Client: The target is a predicted nucleotidyltransferase from Sulfobacillus thermosulfidooxidans.

Target sequence: MLHPVIVQHLDALRALCEQEQISQCVIFGSATRTDFRAGISDVDIIVTFEPDQVVTAFRLSRLAQTISQIVGHSVDLHTWSEIHPKIQSIIKRNGVTIFERRAG

Starting nanobody, numbered sequentially along the chain: QVQLVESGGALVQPGGSLRLSCAASGFTLIDSTLRWYRQAPGKEREWVAGMVLYLNIISYEDSVKGRFTISRDDARNTVYLQMNSLKPEDTAVYYCNVIGDGQYWGQGTQVTVSS

Backbone model:
């Protein structure tokens, strides 16, 4: 269940994912729970890029800023490889996938 | 001396049209994200539409989709909200909000849709 403050921006976030060559975007943490505090809480996001994309810390930082500007909250942006396997399993069960490119 | 100034609010009849302007001074909008909000009396402020200018990404709240259109004039450092097929439910003070190097709000412009 995704907080309404985030839901109202899904069209823009999905358009951003298309333009940034993102293949999957997952929101997790408090934004998917009832303890999310609008205007205060950070938004935790995992992105996966298309395989041919170069992913740098700079690119991730700029992407996080753009998402933050869209949703009006600070954004913590991650990739799956940064996440401990046990935590990955929790996110796969409880996270909300807002964008996923169809397999061809 | 950063300023955002909304203008163009008026009293119009249902079915009418208005164009709101949000003009920025003291900084350039091109690198920013601009959002339109509105607030009716006794209600919480609600998001209406937004534009990520440096990516040209535009989105609209469901109830205004198809009736409202965001456009831009970069030479005038201004973003517009064209509002067509106006309904009494659109009556509100409309605010522009810009996020870039900082966050800024305009003073608001009143739109009243009434017969």
């Amino acid at each position: 269940m995704l907080h309404p403050v985030i839901v109202q921006h899904l069209d823009a976030l999905r358009a951003l994912c298309e333009q940034e060559q993102i293949s999957q975007c997952v929101i997790f943490g408090s934004a998917t729970r009832t303890d999310f505090r609008a205007g205060i809480s950070d938004v935790d996001i995992i992105v996966t890029f298309e395989p041919d994309q170069v992913v740098t810390a700079f690119r991730l930082s700029r992407l996080a800023q753009t998402i933050s500007q869209i949703v009006g909250h600070s954004v913590d942006l991650h990739t799956w490889s940064e996440i401990h396997p046990k935590i990955q399993s929790i996110i796969k069960r409880n996270g909300v996938t807002i964008f996923e490119r169809r397999a061809g | 001396q950063v300023q955002l100034v909304e203008s163009g609010g008026a009293l119009v009849q249902p079915g009418g049209s208005l164009r709101l302007s949000c003009a920025a001074s003291g900084f350039t909008l091109i690198d920013s994200t601009l959002r339109w909000y509105r607030q009716a009396p006794g209600k919480e402020r609600e998001w209406v539409a937004g534009m990520v200018l440096y990516l040209n990404i535009i989105s609209y709240e469901d109830s205004v989709k198809g009736r409202f259109t965001i456009s831009r004039d970069d030479a005038r450092n201004t973003v517009y909200l064209q509002m067509n097929s106006l309904k009494p439910e659109d009556t509100a003070v409309y605010y522009c909000n810009v996020i870039g190097d900082g966050q800024y709000w305009g003073q608001g412009t009143q739109v009243t849709v009434s017969s």

Consultant: All structures and binding outcomes here are computed predictions, not measurements.

Client: What does p.Tyr54Leu do in the binder's CDR2?

Consultant: Predicted binding is about unchanged. Tyr54 hydrogen-bonds to the target's Thr66 and Gln69 and rests against Thr66, whereas leucine finds no lasting partner. Those contacts appear dispensable, and the starting design stays.

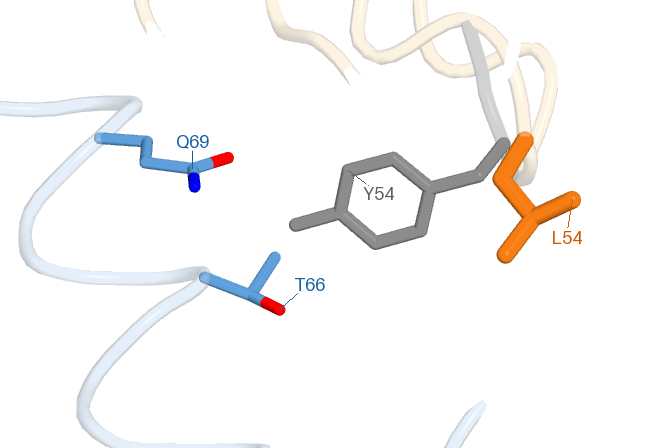
The p.Tyr54Leu edit, with the old side chain gray, the new one orange, and target residues Thr66 and Gln69 blue. Each close-up shows one of several predicted models, with close polar atoms joined by dashes; a bond that most other predictions lack is treated as absent in the text.

Client: What about p.Tyr54Leu + p.Leu55Ser + p.Ile99Asn?

Consultant: This candidate is a poorer predicted binder and is dropped. Originally, Leu55 has a backbone hydrogen bond with target Gln19, and Ile99 in CDR3 lies against target Gln69. The candidate cannot be placed reliably, so its contacts are unknown. Making two hydrophobic positions polar may be the cost.

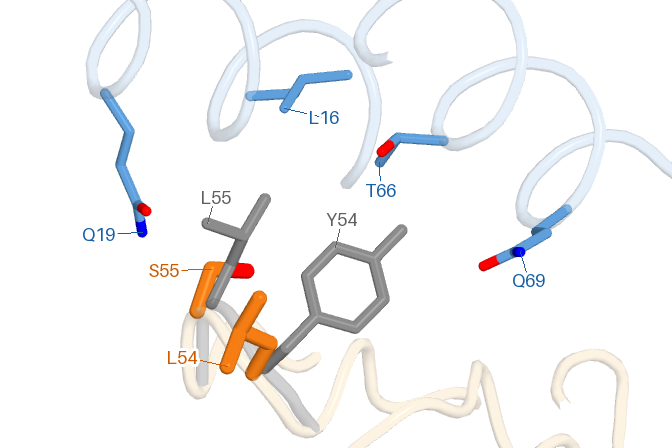
The p.Tyr54Leu and p.Leu55Ser edits, overlaid on the earlier pose beside target Leu16, Gln19, Thr66 and Gln69.

Client: And p.Arg35Val, in CDR1?

Consultant: It is predicted to weaken binding, so arginine stays. Arg35 only grazes the target from Gln69 to Gly72, and the valine complex is uncertain. Such faint contacts do not explain the loss, though a short, uncharged side chain may suit this spot poorly.

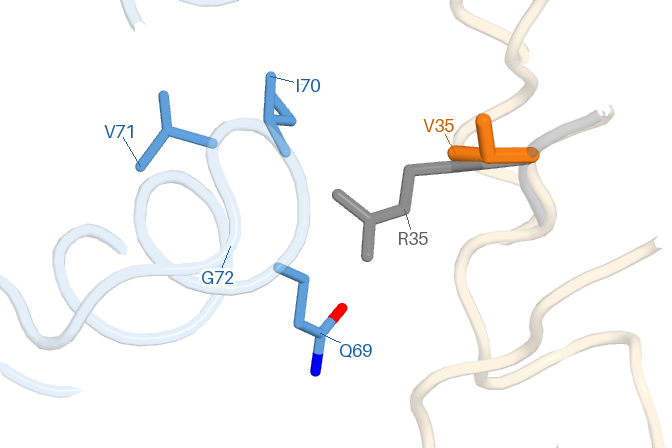
The p.Arg35Val edit, overlaid on the earlier pose beside target Gln69, Ile70, Val71 and Gly72.

Client: How does p.Leu55Tyr fare?

Consultant: The candidate is predicted to bind more tightly and becomes the best design so far. Tyr55 keeps the backbone hydrogen bond with target Gln19, settles against the helical residues Leu16, Gln19, Glu20 and Thr66, and hydrogen-bonds to Glu20. Its ring probably covers surface that leucine misses, while its hydroxyl suits the carboxylate. The binder's Tyr54 loses its hold on Thr66, apparently an affordable trade.

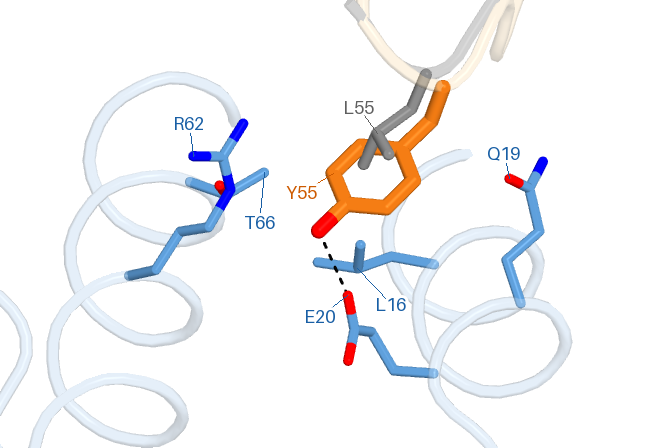
The p.Leu55Tyr edit with target Leu16, Gln19, Glu20, Arg62 and Thr66.

Client: What comes of p.Ile30Ser + p.Tyr54Arg + p.Tyr55Val?

Consultant: They make a much poorer predicted binder, and none is kept. Beforehand, Ile30 in CDR1 has no stable contact and Tyr54 just brushes target Arg62; afterwards, no dependable arrangement emerges. Losing Tyr55's ring is a plausible cause, as is putting a positive charge near Arg62, but the effects cannot be separated.

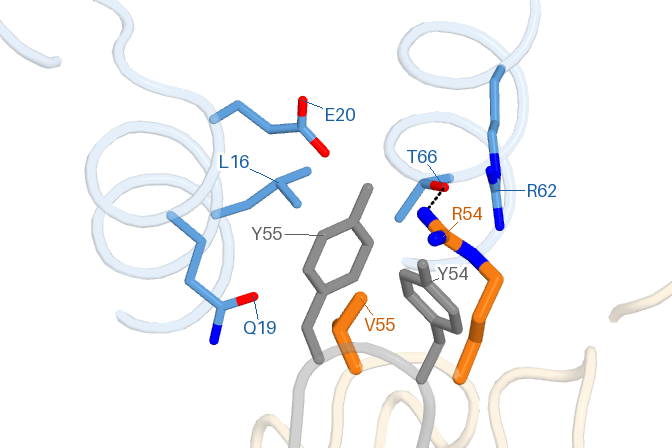
The p.Tyr55Val and p.Tyr54Arg edits with target Leu16, Gln19, Glu20, Arg62 and Thr66.

Client: And p.Ile30Ser + p.Ile99Phe?

Consultant: This pair is predicted to strengthen binding greatly, and both edits carry forward. Position 30 still has no steady partner. Where Ile99 meets target Gln69, Phe99 spreads over Ser68 and the loop residues Gly72, His73 and Ser74. The binder's Thr33 also gains contact with target Ile70, and its Gln103 hydrogen-bonds to the Gly72 backbone. A flat ring could suit that loop, although this candidate isolates neither edit.

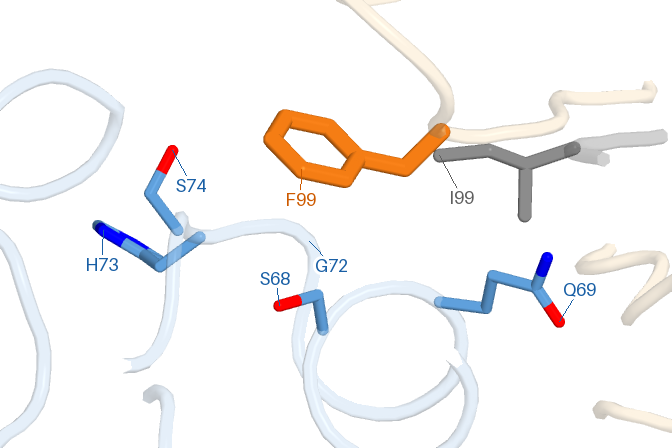
The p.Ile99Phe edit with target Ser68, Gln69, Gly72, His73 and Ser74.

Client: What happens with p.Tyr54Ile + p.Phe99Gln?

Consultant: The candidate is predicted to bind far more weakly and is set aside. Its position on the target is unresolved. Tyr54 has little contact to lose, so I suspect the exchange of Phe99's ring for a flexible, polar amide, without excluding the other edit.

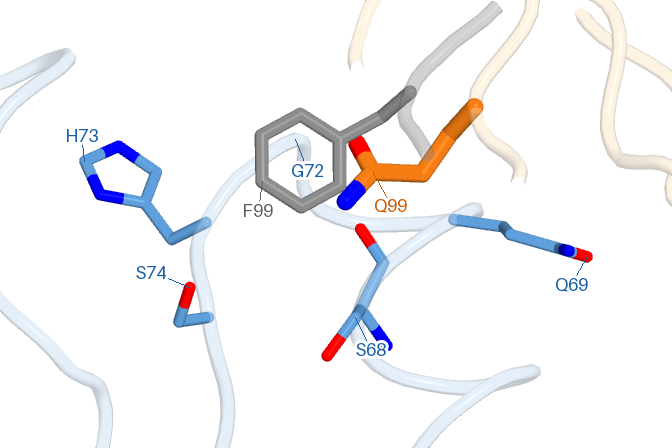
The p.Phe99Gln edit, overlaid on the earlier pose beside target Ser68, Gln69, Gly72, His73 and Ser74.

Client: What about p.Phe99Val alone?

Consultant: It gives a poorer predicted binder, so Phe99 stays. Valine touches only target Gln69, leaving Ser68 and the loop. The binder's Arg35 gains a hydrogen bond to the Gln69 backbone, but its Thr33 and Gln103 lose their contacts with Ile70 and Gly72. Valine may be too small to support this region.

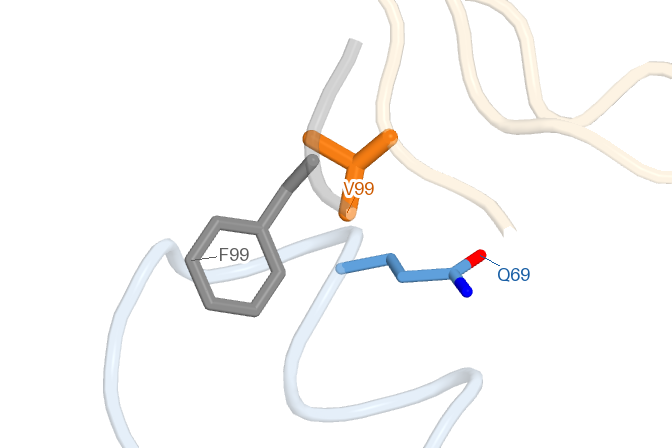
The p.Phe99Val edit beside target Gln69, with the old binder overlaid on the new pose.

Client: How about p.Arg35Ser + p.Tyr54Arg + p.Tyr55Leu?

Consultant: Together they are predicted to weaken binding sharply and are discarded. The model offers no trustworthy new contacts. The candidate gives up Tyr55's ring and its bond to target Glu20, and shortens residue 35. Both changes look unfavorable from earlier single edits, though their shares here are unknown.

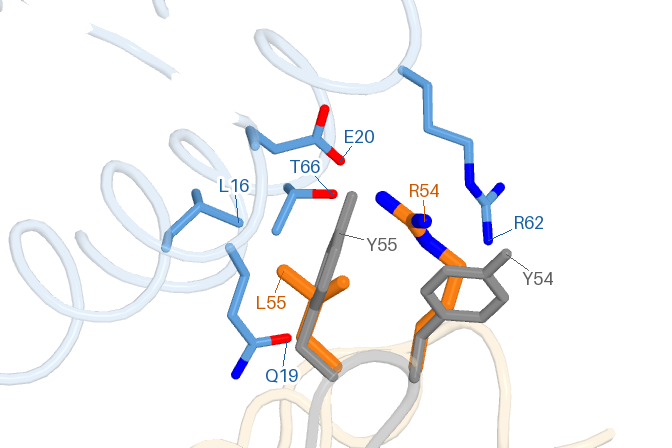
The p.Tyr55Leu and p.Tyr54Arg edits, overlaid on the earlier pose beside target Leu16, Gln19, Glu20, Arg62 and Thr66.

Client: And p.Tyr55Asn by itself?

Consultant: That candidate is a far poorer predicted binder, so tyrosine remains. No clear binding geometry survives. Asparagine can form hydrogen bonds, but probably lacks the length to reach target Glu20 and the surface to cover Leu16 and Thr66. Polarity alone seems insufficient.

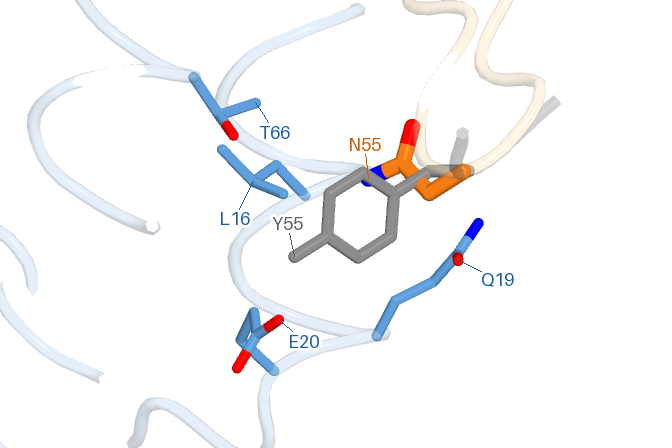
The p.Tyr55Asn edit, overlaid on the earlier pose beside target Leu16, Gln19, Glu20 and Thr66.

Client: What does p.Val52Trp + p.Tyr55Asn + p.Ile57Val do to CDR2?

Consultant: It is predicted to weaken binding greatly and is not adopted. In the best design so far, Val52 sits against target Ile70, and Ile57 against Ala12, Ala15, Leu16 and Gln19. The candidate's placement is uncertain. Since p.Tyr55Asn causes a large loss alone, this says little about the other edits.

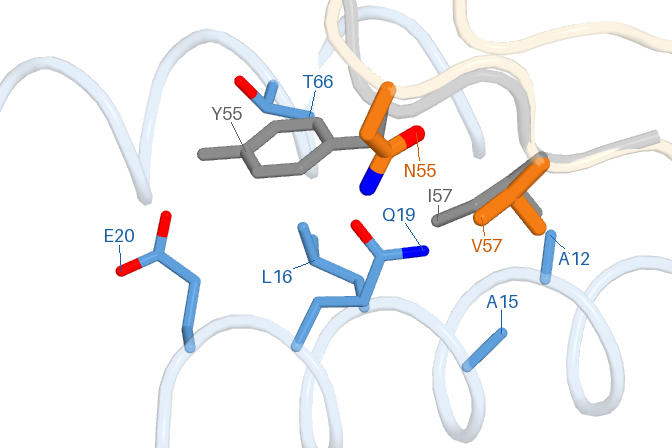
The p.Tyr55Asn and p.Ile57Val edits, overlaid on the earlier pose beside target Ala12, Ala15, Leu16, Gln19, Glu20 and Thr66.

Client: What is the outcome of p.Phe99Ala?

Consultant: The nanobody is predicted to bind much more weakly, and the edit is dropped. The complex is no longer well defined. A lone methyl group presumably leaves a gap where the ring meets target Ser68 and the adjoining loop.

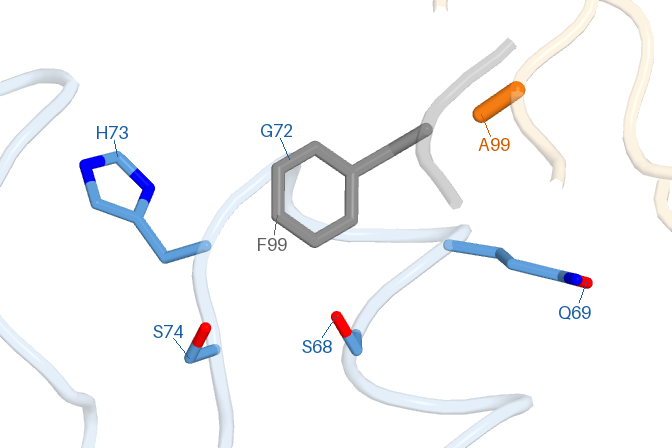
The p.Phe99Ala edit with target Ser68, Gln69, Gly72, His73 and Ser74.

Client: And p.Ile57Leu + p.Phe99Met?

Consultant: The result is a much poorer predicted binder, so neither is kept. There is no reliable structure to inspect. Both replacements are hydrophobic, which suggests that shape matters too, against the target's Ala12 helix, its Gly72 loop, or both.

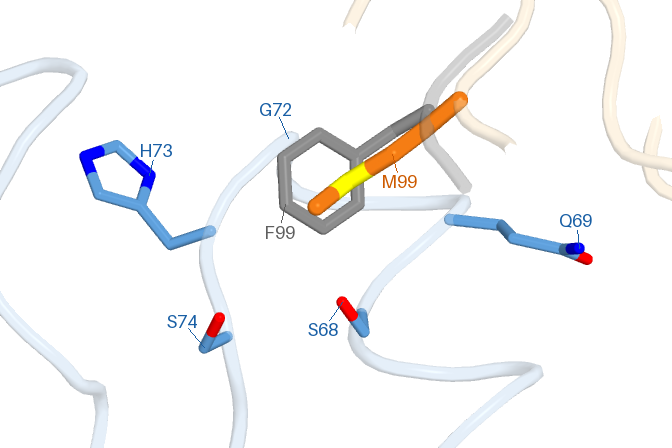
The p.Phe99Met edit with target Ser68, Gln69, Gly72, His73 and Ser74.

Client: How does p.Arg35Lys fare?

Consultant: It is predicted to strengthen binding and joins the best design so far. Arginine merely skims target His9 and Gln69 through Gly72, whereas lysine hydrogen-bonds to the Ile70 backbone. The binder's Asp31 also gains a backbone hydrogen bond with Gln69. Lysine keeps the positive charge, and its compact tip may fit better against a carbonyl at this helix end.

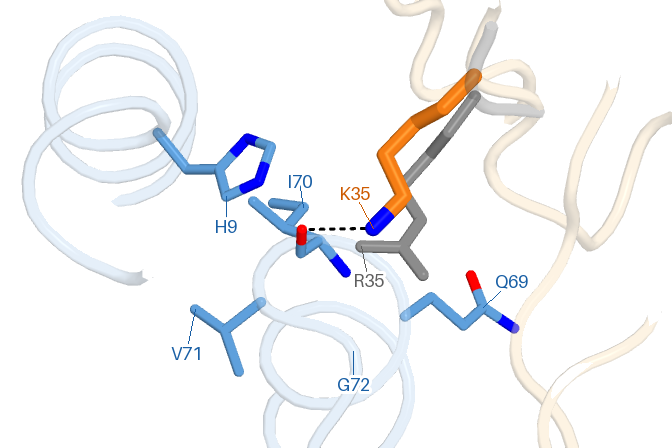
The p.Arg35Lys edit with target His9, Gln69, Ile70, Val71 and Gly72.

Client: What about p.Ser32Tyr + p.Ser59Trp + p.Gln103Asp?

Consultant: This candidate is a better predicted binder, and all three edits carry forward. Ser59 in CDR2 hardly reaches target Ala12, but Trp59 lies against His9, Asp11, Ala12 and Ile70 and hydrogen-bonds to His9. Binder residue 32 only brushes target Gln69 either way, Asp103 loses the bond to Gly72, and Asp31 loses its bond with Gln69. Tryptophan bridging two helical stretches is the likeliest explanation, but it is not tested alone.

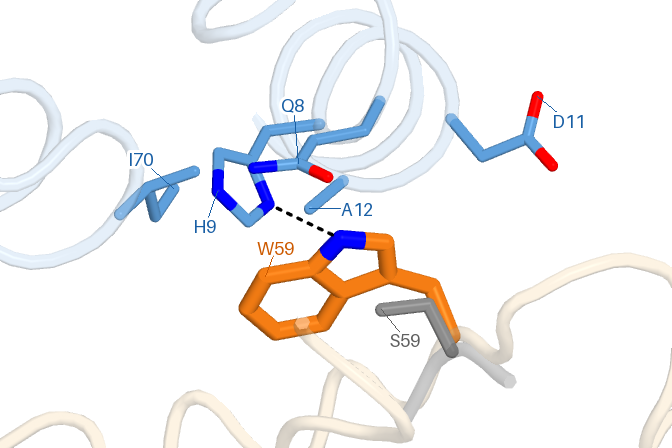
The p.Ser59Trp edit with target Gln8, His9, Asp11, Ala12 and Ile70.

Client: And p.Phe99Ile?

Consultant: Predicted binding holds about level, and Phe99 stays. Isoleucine trades the ring's contacts with target Ser68, Gln69, Gly72 and His73 for a backbone hydrogen bond with Gln69. The binder's Lys35 gains a bond to the Gln69 backbone, while its Thr33 loses contact with Ile70. The new bonds may compensate, so an aromatic ring seems unnecessary in this background.

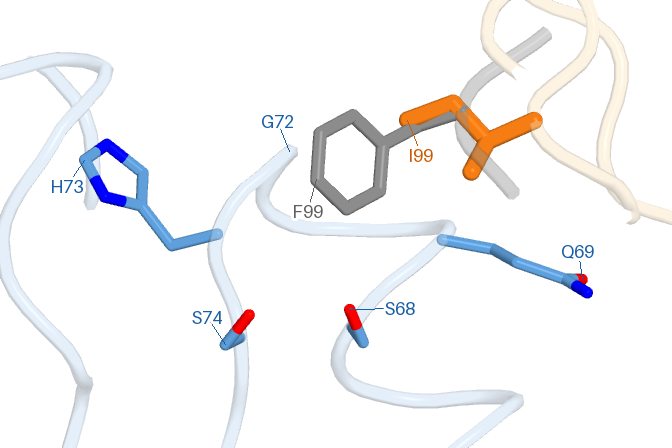
The p.Phe99Ile edit with target Ser68, Gln69, Gly72, His73 and Ser74.

Client: Which design is best overall?

Consultant: The one carrying p.Ile30Ser + p.Ser32Tyr + p.Arg35Lys + p.Leu55Tyr + p.Ser59Trp + p.Ile99Phe + p.Gln103Asp. It is predicted to bind far more tightly than the start, with a confidently modelled interface.

Its sequence is: QVQLVESGGALVQPGGSLRLSCAASGFTLSDYTLKWYRQAPGKEREWVAGMVLYYNIIWYEDSVKGRFTISRDDARNTVYLQMNSLKPEDTAVYYCNVFGDGDYWGQGTQVTVSS

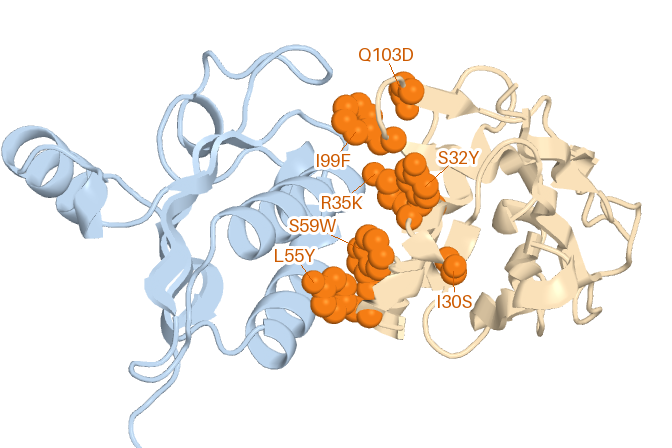
The whole final complex, with the target pale blue, the binder pale orange, and side chains that differ from the start as orange spheres.

Client: So what does this target want from a binder?

Consultant: The predictions favor broad side chains that combine surface contact with a hydrogen bond: tyrosine at binder position 55, against target Leu16 and Glu20, and probably tryptophan at 59, between His9 and Ile70. At 35 they favor lysine, which reaches the target backbone. At 99 they favor a bulky hydrophobic residue, either phenylalanine or, in the final background, isoleucine.

The binder's Thr33, Trp47, Val52 and Ile57 provide further modelled contacts, and its Lys65 forms a salt bridge with target Asp11, though none is edited alone. Position 54 tolerates leucine in the starting design.

The predictions argue against valine at 35, asparagine at 55, and alanine or valine at 99. They also suggest caution with seemingly conservative swaps, such as leucine at 57 together with methionine at 99.